# Editing an antibody against a DUF4258 protein

The target is a bacterial DUF4258 domain-containing protein: MKRIRLSTHACEQALERGATEAEAEEAIRKGSREPATRGREMCRYNFVFNRTWQGKRYSIKQVAPVIKEEANEIVVITVYTFYF

The starting antibody Fv, with heavy (HC) and light (LC) chains each numbered sequentially: VH: EVQLLESGGGLVQPGGSLRLSCAASGFTVGDYRMSWVRQAPGKGLEWVSSIRAESDKTYYADSVKGRFTISRDNSKNTLYLQMNSLRAEDTAVYYCARYRLFDFGSDDLTGVWGQGTTVTVSS VL: QAVLTQPASLSASPGASASLTCTLRSGITVGIFNVYWYQQKPGSPPQYLLRYFSDSEKQQGSGVPSRFSGSKDASANAGILLISGLQSEDEADYYCMIWLGSEWVFGGGTKLTVL

Here is the predicted structure of the unmutated complex.
């Protein structure tokens, strides 16, 4: 398995959006993948949440890293989250 | 205007070879994930192979691994499918398809397809 | 076992609605996939209709009428294509598709008859 490396920006975006680096890595290893522009892919994985985020309660937190797979590593460009 | 035009289909005996071409216009083929999808007579759609944007990373359905090779020539803006060791079950219409890449905040039109080229494998 | 399962056929009356299902295999959860839908008429290549991930993340294909819409039924582990106000020209084969890893995976298709 290739090494996963989060950029500084990706770490900051994950934190701001309520995701851990471990959750982003799990989404890459276990989640769906879909091609994106510029040789990137979007990954997605749902975590049971059942908590409040920004004043609203949600059952599911989806963690969605945007990655670029290179020869020897997977680089995480950014991380999105979706709550529903 | 984005267009894809397949060619190179025909009648071939089992064990034979064919090379399909897909000429692209209106976009640069190397900037997109490109795929071949086939459809046997009276059957559903079956993904065959893809080539990744900006790299030579290729992907194949298990049914064609080791026999088919996808490639592109950016100077001719053309996608290829080299088909070797053909079998009767490879008989199908072969479509070239551009996956419109997921792009946050832009027009995300998915699935530009060519008109197809027919491959018939029979004795 | 098939990754995506669609009923082989479905009939509905003009003006009615048709709900076409695309059920994912056990162990593959619909909630993390864009479900893509294609229409194919005889003698023609498939045409992209739409993709659906959620009500806030979806995309209609260019020129596709708004009476085509997507949804999901999480309890059935299925993507759904809803066609409302059925017209005779909606009679076609319909395929769902997901990305599974780096592969396109299609359902077997549903033949919709409008009568």
């Amino acid at each position: 398995m290739k090494r996963i490396r989060l950029s500084t920006h990706a770490c900051e975006q994950a934190l701001e959006r309520g995701a851990t680096e471990a959750e982003a890595e799990e989404a890459i290893r276990k989640g769906s993948r879909e091609p994106a522009t510029r040789g990137r892919e979007m990954c997605r994985y749902n975590f049971v949440f059942n908590r409040t985020w920004q004043g609203k309660r949600y059952s599911i937190k989806q963690v969605a890293p945007v990655i670029k797979e290179e020869a020897n590593e997977i680089v995480v460009i950014t991380v999105y989250t979706f709550y529903f | 205007e984005v267009q894809l035009l397949e060619s190179g289909g025909g009648l071939v005996q089992p064990g034979g070879s064919l090379r399909l071409s897909c000429a692209a216009s209106g976009f640069t083929v190397g900037d997109y994930r490109m795929s071949w999808v086939r459809q046997a007579p009276g059957k559903g759609l079956e993904w065959v192979s893809s080539i990744r944007a900006e790299s030579d990373k290729t992907y194949y359905a298990d049914s064609v691994k080791g026999r088919f090779t996808i490639s592109r020539d950016n100077s001719k803006n053309t996608l290829y499918l080299q088909m070797n060791s053909l079998r009767a079950e490879d008989t199908a219409v072969y479509y070239c398809a551009r996956y419109r890449l997921f792009d946050f905040g832009s027009d995300d039109l998915t699935g530009v397809w060519g008109q197809g080229t027919t491959v018939t494998v029979s004795s | 076992q098939a990754v995506l399962t669609q009923p082989a056929s479905l009939s509905a009356s003009p003006g009615a609605s048709a709900s076409l299902t695309c059920t994912l295999r056990s162990g593959i959860t619909v909630g993390i996939f864009n479900v893509y839908w294609y229409q194919q008429k005889p003698g023609s290549p498939p045409q992209y209709l739409l993709r659906y991930f959620s009500d806030s993340e979806k995309q209609q294909g260019s020129g596709v009428p708004s009476r085509f819409s997507g949804s999901k039924d999480a309890s059935a582990n299925a993507g759904i294509l809803l066609i409302s106000g059925l017209q005779s020209e909606d009679e076609a084969d319909y395929y769902c598709m997901i990305w599974l890893g780096s592969e396109w995976v299609f359902g077997g298709g549903t033949k919709l008859t409008v009568l």

All structures and binding effects here are computed rather than measured, so they may be mistaken.

## Round 1

Problem: HC Arg52 hydrogen-bonds to the backbone of target Gly39 and Glu69, HC Tyr99 hydrogen-bonds to target Glu34, and LC Glu57 forms a salt bridge with target Arg44. What does HC R52Y + HC Y99H + LC E57H do?

Solution: The variant is a far poorer predicted binder than the starting design, which remains the baseline. It cannot be placed reliably on the target. Disturbing several polar links together may be responsible.

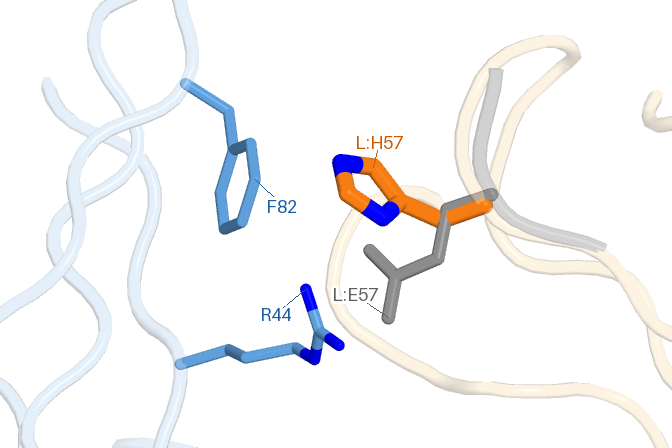
LC E57H overlaid on the baseline pose near target Arg44 and Phe82, with the old side chain gray, the new one orange and target residues blue. The close-ups each come from a single predicted structure, whose polar contacts are dashed; the text counts only contacts that most of the models share.

## Round 2

Problem: HC Phe102 pairs its backbone with target Pro35 and Thr37 and touches Ala36 and Met42. HC Phe104 rests against target Met42, Val66 and Tyr80, and LC Phe53 against target Arg44 and Gln62. How does HC F102W + HC F104E + LC F53M fare?

Solution: It is predicted to be highly advantageous and becomes the baseline. HC Trp102 contacts target Met42 and Phe82, HC Glu104 grazes target Tyr80, and LC Met53 stays against target Arg44. LC Glu57 also reaches target Phe82. Tryptophan's larger ring may suit this hydrophobic patch, although no edit can be credited individually.

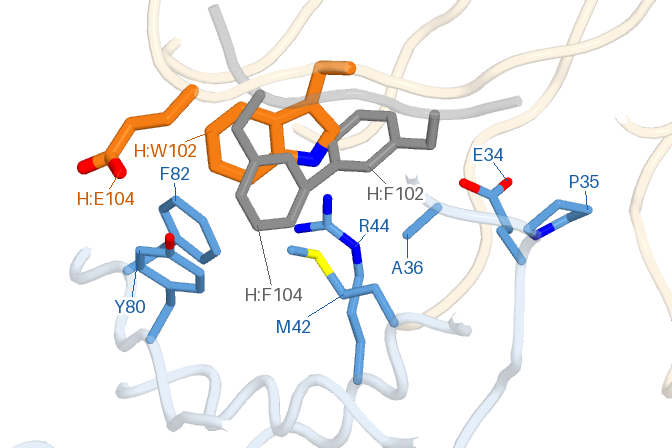
HC F102W + HC F104E near target Pro35, Met42, Tyr80 and Phe82.

## Round 3

Problem: HC Asp103 lies against target Thr37, LC Ser56 brushes target Tyr83 and Phe84, and LC Ser102 just reaches target Glu41. What follows from HC D103N + LC S56L + LC S102E?

Solution: The result is a poorer predicted binder. HC Asn103 gains a hydrogen bond to target Thr37, but LC Glu102 sits near target Glu41, where repulsion may outweigh that gain.

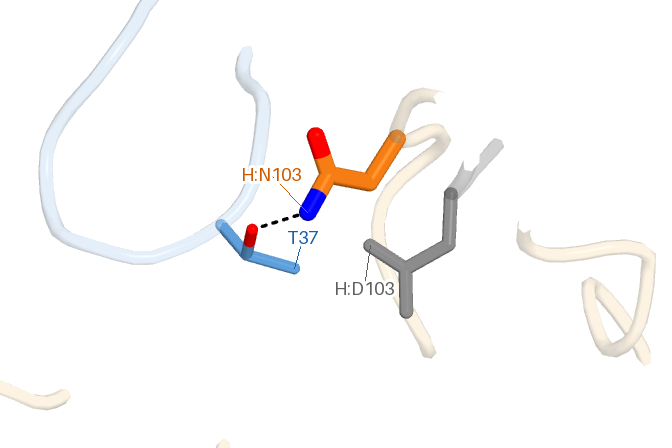
HC D103N beside target Thr37.

## Round 4

Problem: HC Asp103 touches target Thr37, LC Asn34 hydrogen-bonds to target Glu34, and LC Met53 leans on target Arg44. What about HC D103E + LC N34R + LC M53I?

Solution: This set is predicted to be severely damaging. HC Glu103 and LC Ile53 keep the same partners. LC Arg34 forms a salt bridge with target Glu34 but also approaches target Arg44, whose positive charge may repel it.

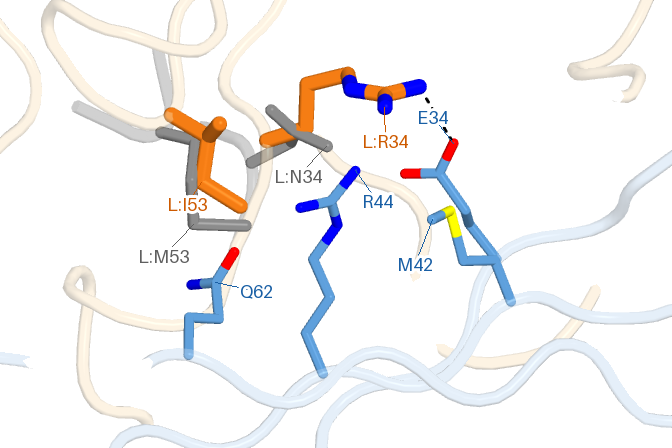
LC N34R + LC M53I near target Glu34 and Arg44.

## Round 5

Problem: LC Asn34 bonds to target Glu34, LC Trp99 covers target Glu34 and Pro35, and LC Ser102 skims target Glu41. How does LC N34S + LC W99S + LC S102K compare?

Solution: It is a much poorer predicted binder, with no dependable placement. The small serines plausibly give up hydrogen bonding and packing around target Glu34.

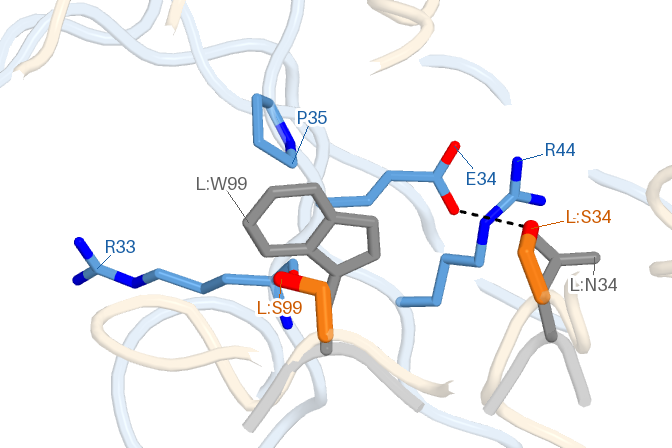
LC W99S + LC N34S near target Glu34, Pro35 and Arg44.

## Round 6

Problem: HC Tyr99 now touches target Pro35, LC Glu57 meets target Arg44 and Phe82, and LC Trp99 covers target Glu34 and Pro35. What happens with HC Y99F + LC E57D + LC W99E?

Solution: The edits are predicted to be very damaging, and the complex's geometry is uncertain. Replacing a broad ring with an acid beside target Glu34 is one possible cause.

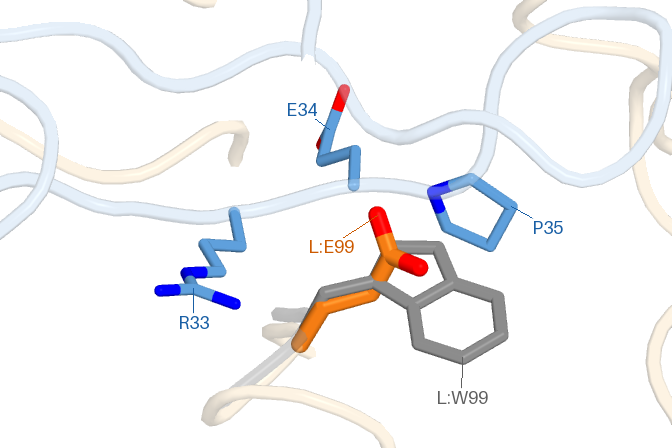
LC W99E overlaid on the baseline pose near target Arg33, Glu34 and Pro35.

## Round 7

Problem: HC Leu101 makes only glancing contact with target Pro35. What does HC L101R do alone?

Solution: It gives a poorer predicted binder. The arginine reaches target Thr37, but its charge may be unwelcome on a surface carrying target Arg38 and Arg44.

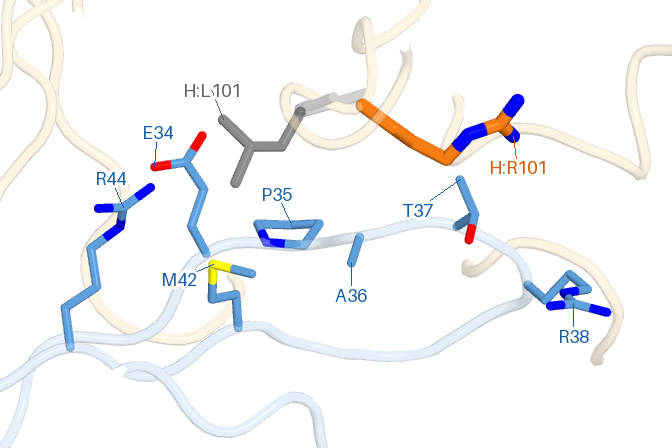
HC L101R near target Pro35, Thr37, Arg38 and Arg44.

## Round 8

Problem: The baseline still has HC Leu101 grazing target Pro35. What does the opposite charge, HC L101E, do?

Solution: This is a better predicted binder and the new baseline. HC Glu101 lies along target Pro35, Ala36 and Thr37. HC Trp102 gains a backbone hydrogen bond with target Pro35 and HC Glu104 settles against target Tyr80, while HC Glu54 loses its packing against target Arg38. An acid may suit the nearby target arginines and help seat the whole loop.

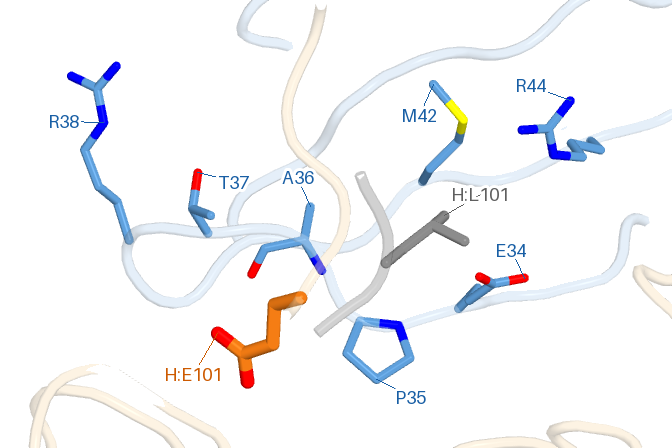
HC L101E near target Pro35, Ala36, Thr37 and Arg38.

## Round 9

Problem: LC Asn34 both touches and hydrogen-bonds to target Glu34. What is the effect of LC N34G?

Solution: The edit is predicted to be strongly damaging. Glycine makes no lasting contact, and LC Arg51 pairs with target Glu34 instead, close to target Arg44. Together with rounds 4 and 5, this suggests that a neutral amide suits these neighboring opposite charges.

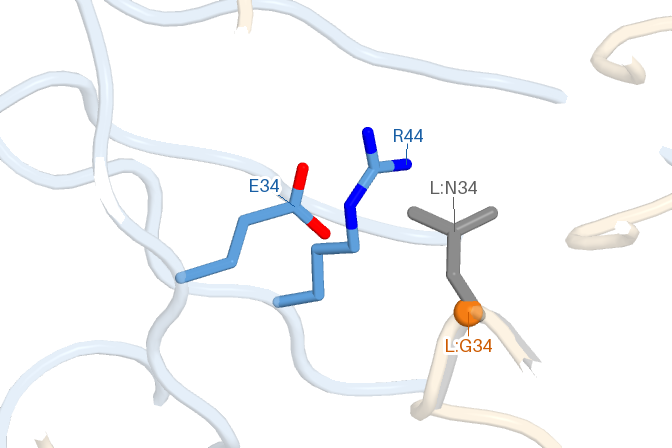
LC N34G beside target Glu34 and Arg44.

## Round 10

Problem: HC Arg33 rests on target Pro35, LC Gly31 makes a backbone hydrogen bond to target Asn46, and LC Tyr36 hydrogen-bonds to target Glu34. How does HC R33H + LC G31F + LC Y36V perform?

Solution: A far poorer predicted binder results. HC His33 still touches target Pro35, but LC Phe31 only brushes target Asn46 and Gln62, and LC Val36 loses contact. The missing hydrogen bonds are the likeliest explanation.

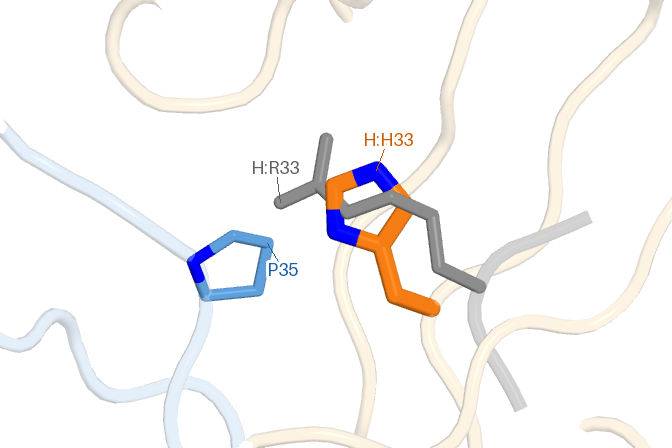
HC R33H beside target Pro35.

## Round 11

Problem: HC Gly30 has no stable target partner, LC Glu57 meets target Arg44 and Phe82, and LC Trp99 covers target Glu34 and Pro35. What comes of HC G30Y + LC E57D + LC W99E?

Solution: The combination is predicted to be severely damaging and yields no trustworthy arrangement. It shares both LC edits with round 6, which casts suspicion on that pair without separating them.

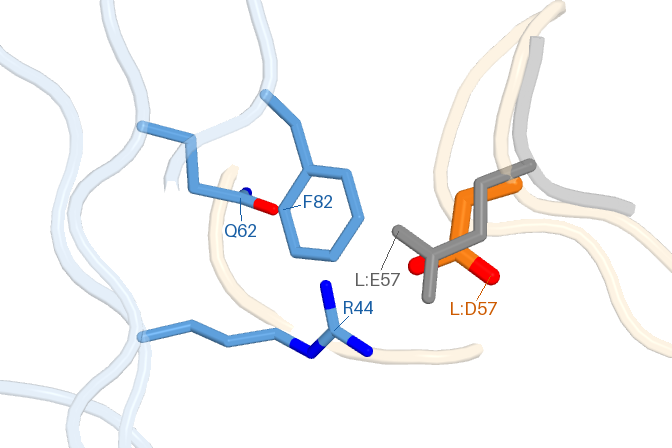
LC E57D overlaid on the baseline pose near target Arg44, Gln62 and Phe82.

## Round 12

Problem: HC Trp102 pairs its backbone with target Pro35 and Thr37 and contacts Ala36, Met42 and Tyr80. HC Glu104 hydrogen-bonds to target Tyr80. What does HC W102Y + HC E104L change?

Solution: It makes a poorer predicted binder. HC Tyr102 keeps the backbone pairing and hydrogen-bonds to target Arg44, while HC Leu104 meets target Met42, Tyr80 and Phe82. These reasonable contacts do not clearly explain the decline, though losing the hydrogen bond to target Tyr80 may contribute.

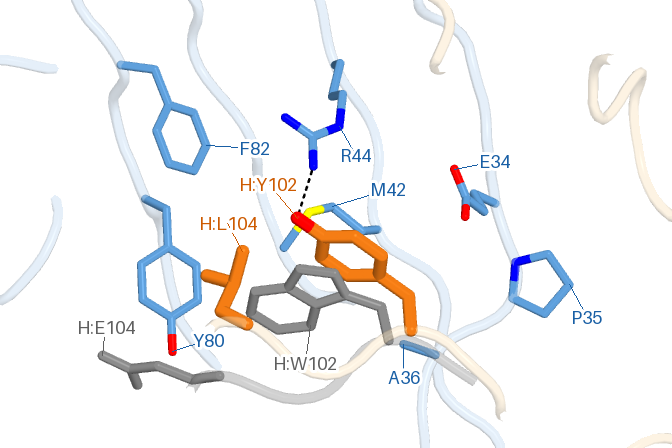
HC W102Y + HC E104L near target Met42, Arg44, Tyr80 and Phe82.

## Round 13

Problem: HC Arg33 touches target Pro35, while LC Glu57 forms a salt bridge with target Arg44 and contacts Phe82. Where does HC R33L + LC E57S lead?

Solution: The pair is predicted to be advantageous and becomes the baseline. HC Leu33 stays on target Pro35, joined by HC Arg52, which also bonds to the backbone of target Ala36. LC Ser57 has no persistent contact, so the salt bridge is dispensable in this combination. Improved nonpolar packing around the proline may compensate.

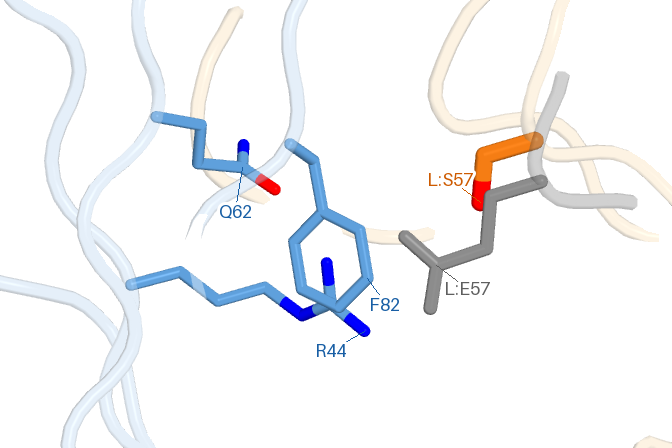
LC E57S near target Arg44, Gln62 and Phe82.

## Round 14

Problem: HC Glu101 lines target Pro35 through Thr37, and LC Ile32 nestles among target Gly31, Ser32, Arg44, Tyr45 and Asn46. How does HC E101T + LC I32L fare?

Solution: It is a much poorer predicted binder. HC Thr101 bonds to the backbone of target Thr37 but lacks the charge, and LC Leu32 no longer packs against target Gly31 or Arg44. Either the lost charge or the altered branching could matter.

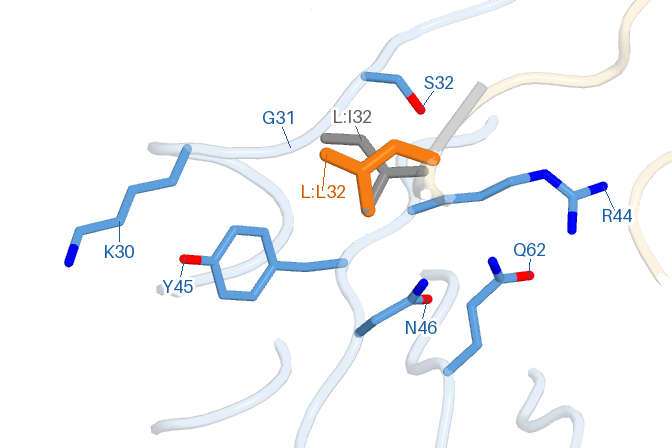
LC I32L among target Gly31, Ser32, Arg44, Tyr45 and Asn46.

## Round 15

Problem: LC Trp99 lies over target Glu34 and Pro35. What happens with LC W99Y?

Solution: The edit is predicted to be tolerated, with little change, and the baseline keeps tryptophan. Tyrosine covers the same residues, suggesting that either aromatic ring supplies enough surface.

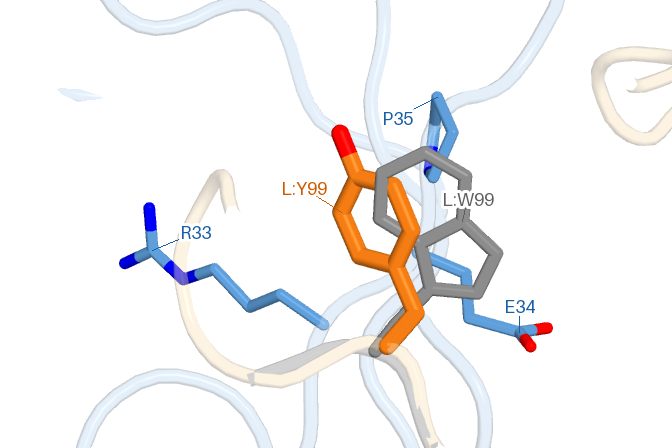
LC W99Y beside target Arg33, Glu34 and Pro35.

## Round 16

Problem: HC Glu101 runs alongside target Pro35, Ala36 and Thr37. What does HC E101R do?

Solution: Reversing the charge is predicted to be highly damaging. Arginine retains only target Thr37, HC Trp102 loses its backbone bond to target Pro35, and HC Glu104 loses its hydrogen bond to target Tyr80. New salt bridges elsewhere apparently cannot compensate. As in round 7, positive charge seems ill suited here.

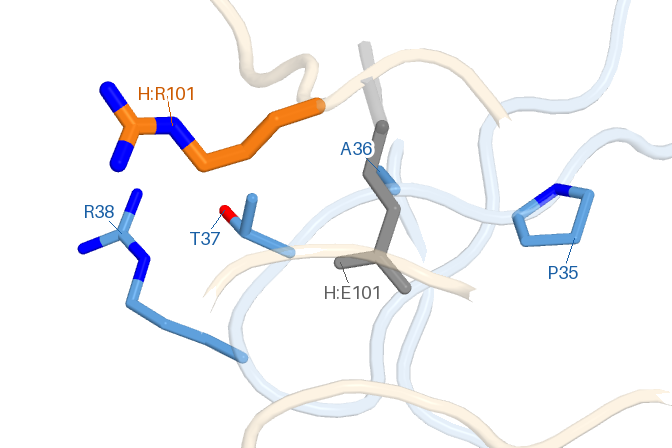
HC E101R near target Pro35, Ala36, Thr37 and Arg38.

## Round 17

Problem: HC Glu54 grazes target Arg38, and LC Ser56 lightly touches target Tyr83 and Phe84. How does HC E54Q + LC S56I compare?

Solution: It is a comparable predicted binder, so the baseline stands. HC Gln54 has no consistent partner, while LC Ile56 rests against target Phe82 and Phe84. The effects may be small or may cancel.

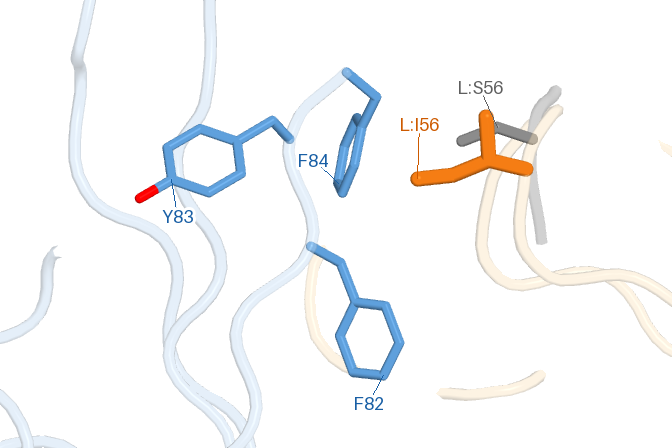
LC S56I near target Phe82, Tyr83 and Phe84.

## What the target wants

The best design comes from round 13: VH: EVQLLESGGGLVQPGGSLRLSCAASGFTVGDYLMSWVRQAPGKGLEWVSSIRAESDKTYYADSVKGRFTISRDNSKNTLYLQMNSLRAEDTAVYYCARYREWDEGSDDLTGVWGQGTTVTVSS VL: QAVLTQPASLSASPGASASLTCTLRSGITVGIFNVYWYQQKPGSPPQYLLRYMSDSSKQQGSGVPSRFSGSKDASANAGILLISGLQSEDEADYYCMIWLGSEWVFGGGTKLTVL

It carries HC R33L + HC L101E + HC F102W + HC F104E + LC F53M + LC E57S and is a far better predicted binder than the start.

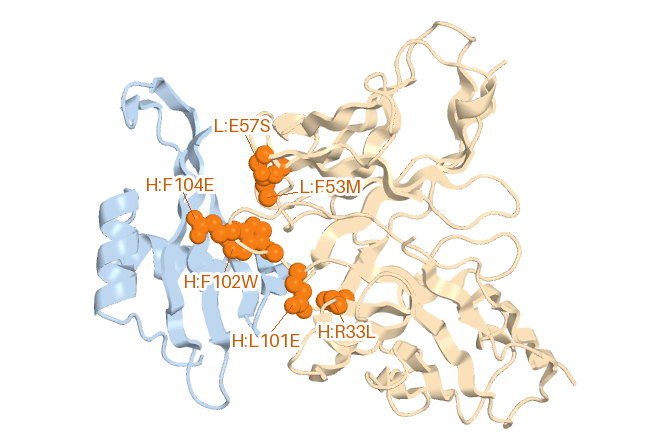
The final complex, with the target pale blue, the binder pale orange and side chains differing from the start as orange spheres.

The predictions favor an HC loop that pairs its backbone with target Pro35 and Thr37. Glutamate at HC 101 is the only improvement isolated by a single edit. HC Trp102 against target Met42 and Tyr80, and HC Glu104 bonding to that tyrosine, are supported as a pair. HC Leu33 and Arg52 add packing around target Pro35.

On the LC, the predictions favor neutral hydrogen-bond donors, Asn34 and Tyr36, facing target Glu34, with tryptophan or tyrosine at LC 99. Small LC Gly31 and branched LC Ile32 fit beside target Asn46, although neither they nor LC Tyr36 are tested alone.

The clearest things to avoid are arginine at HC 101 and glycine at LC 34. Combined edits also argue against small or acidic residues at LC 99, and against placing like charges beside target Glu41 or Arg44.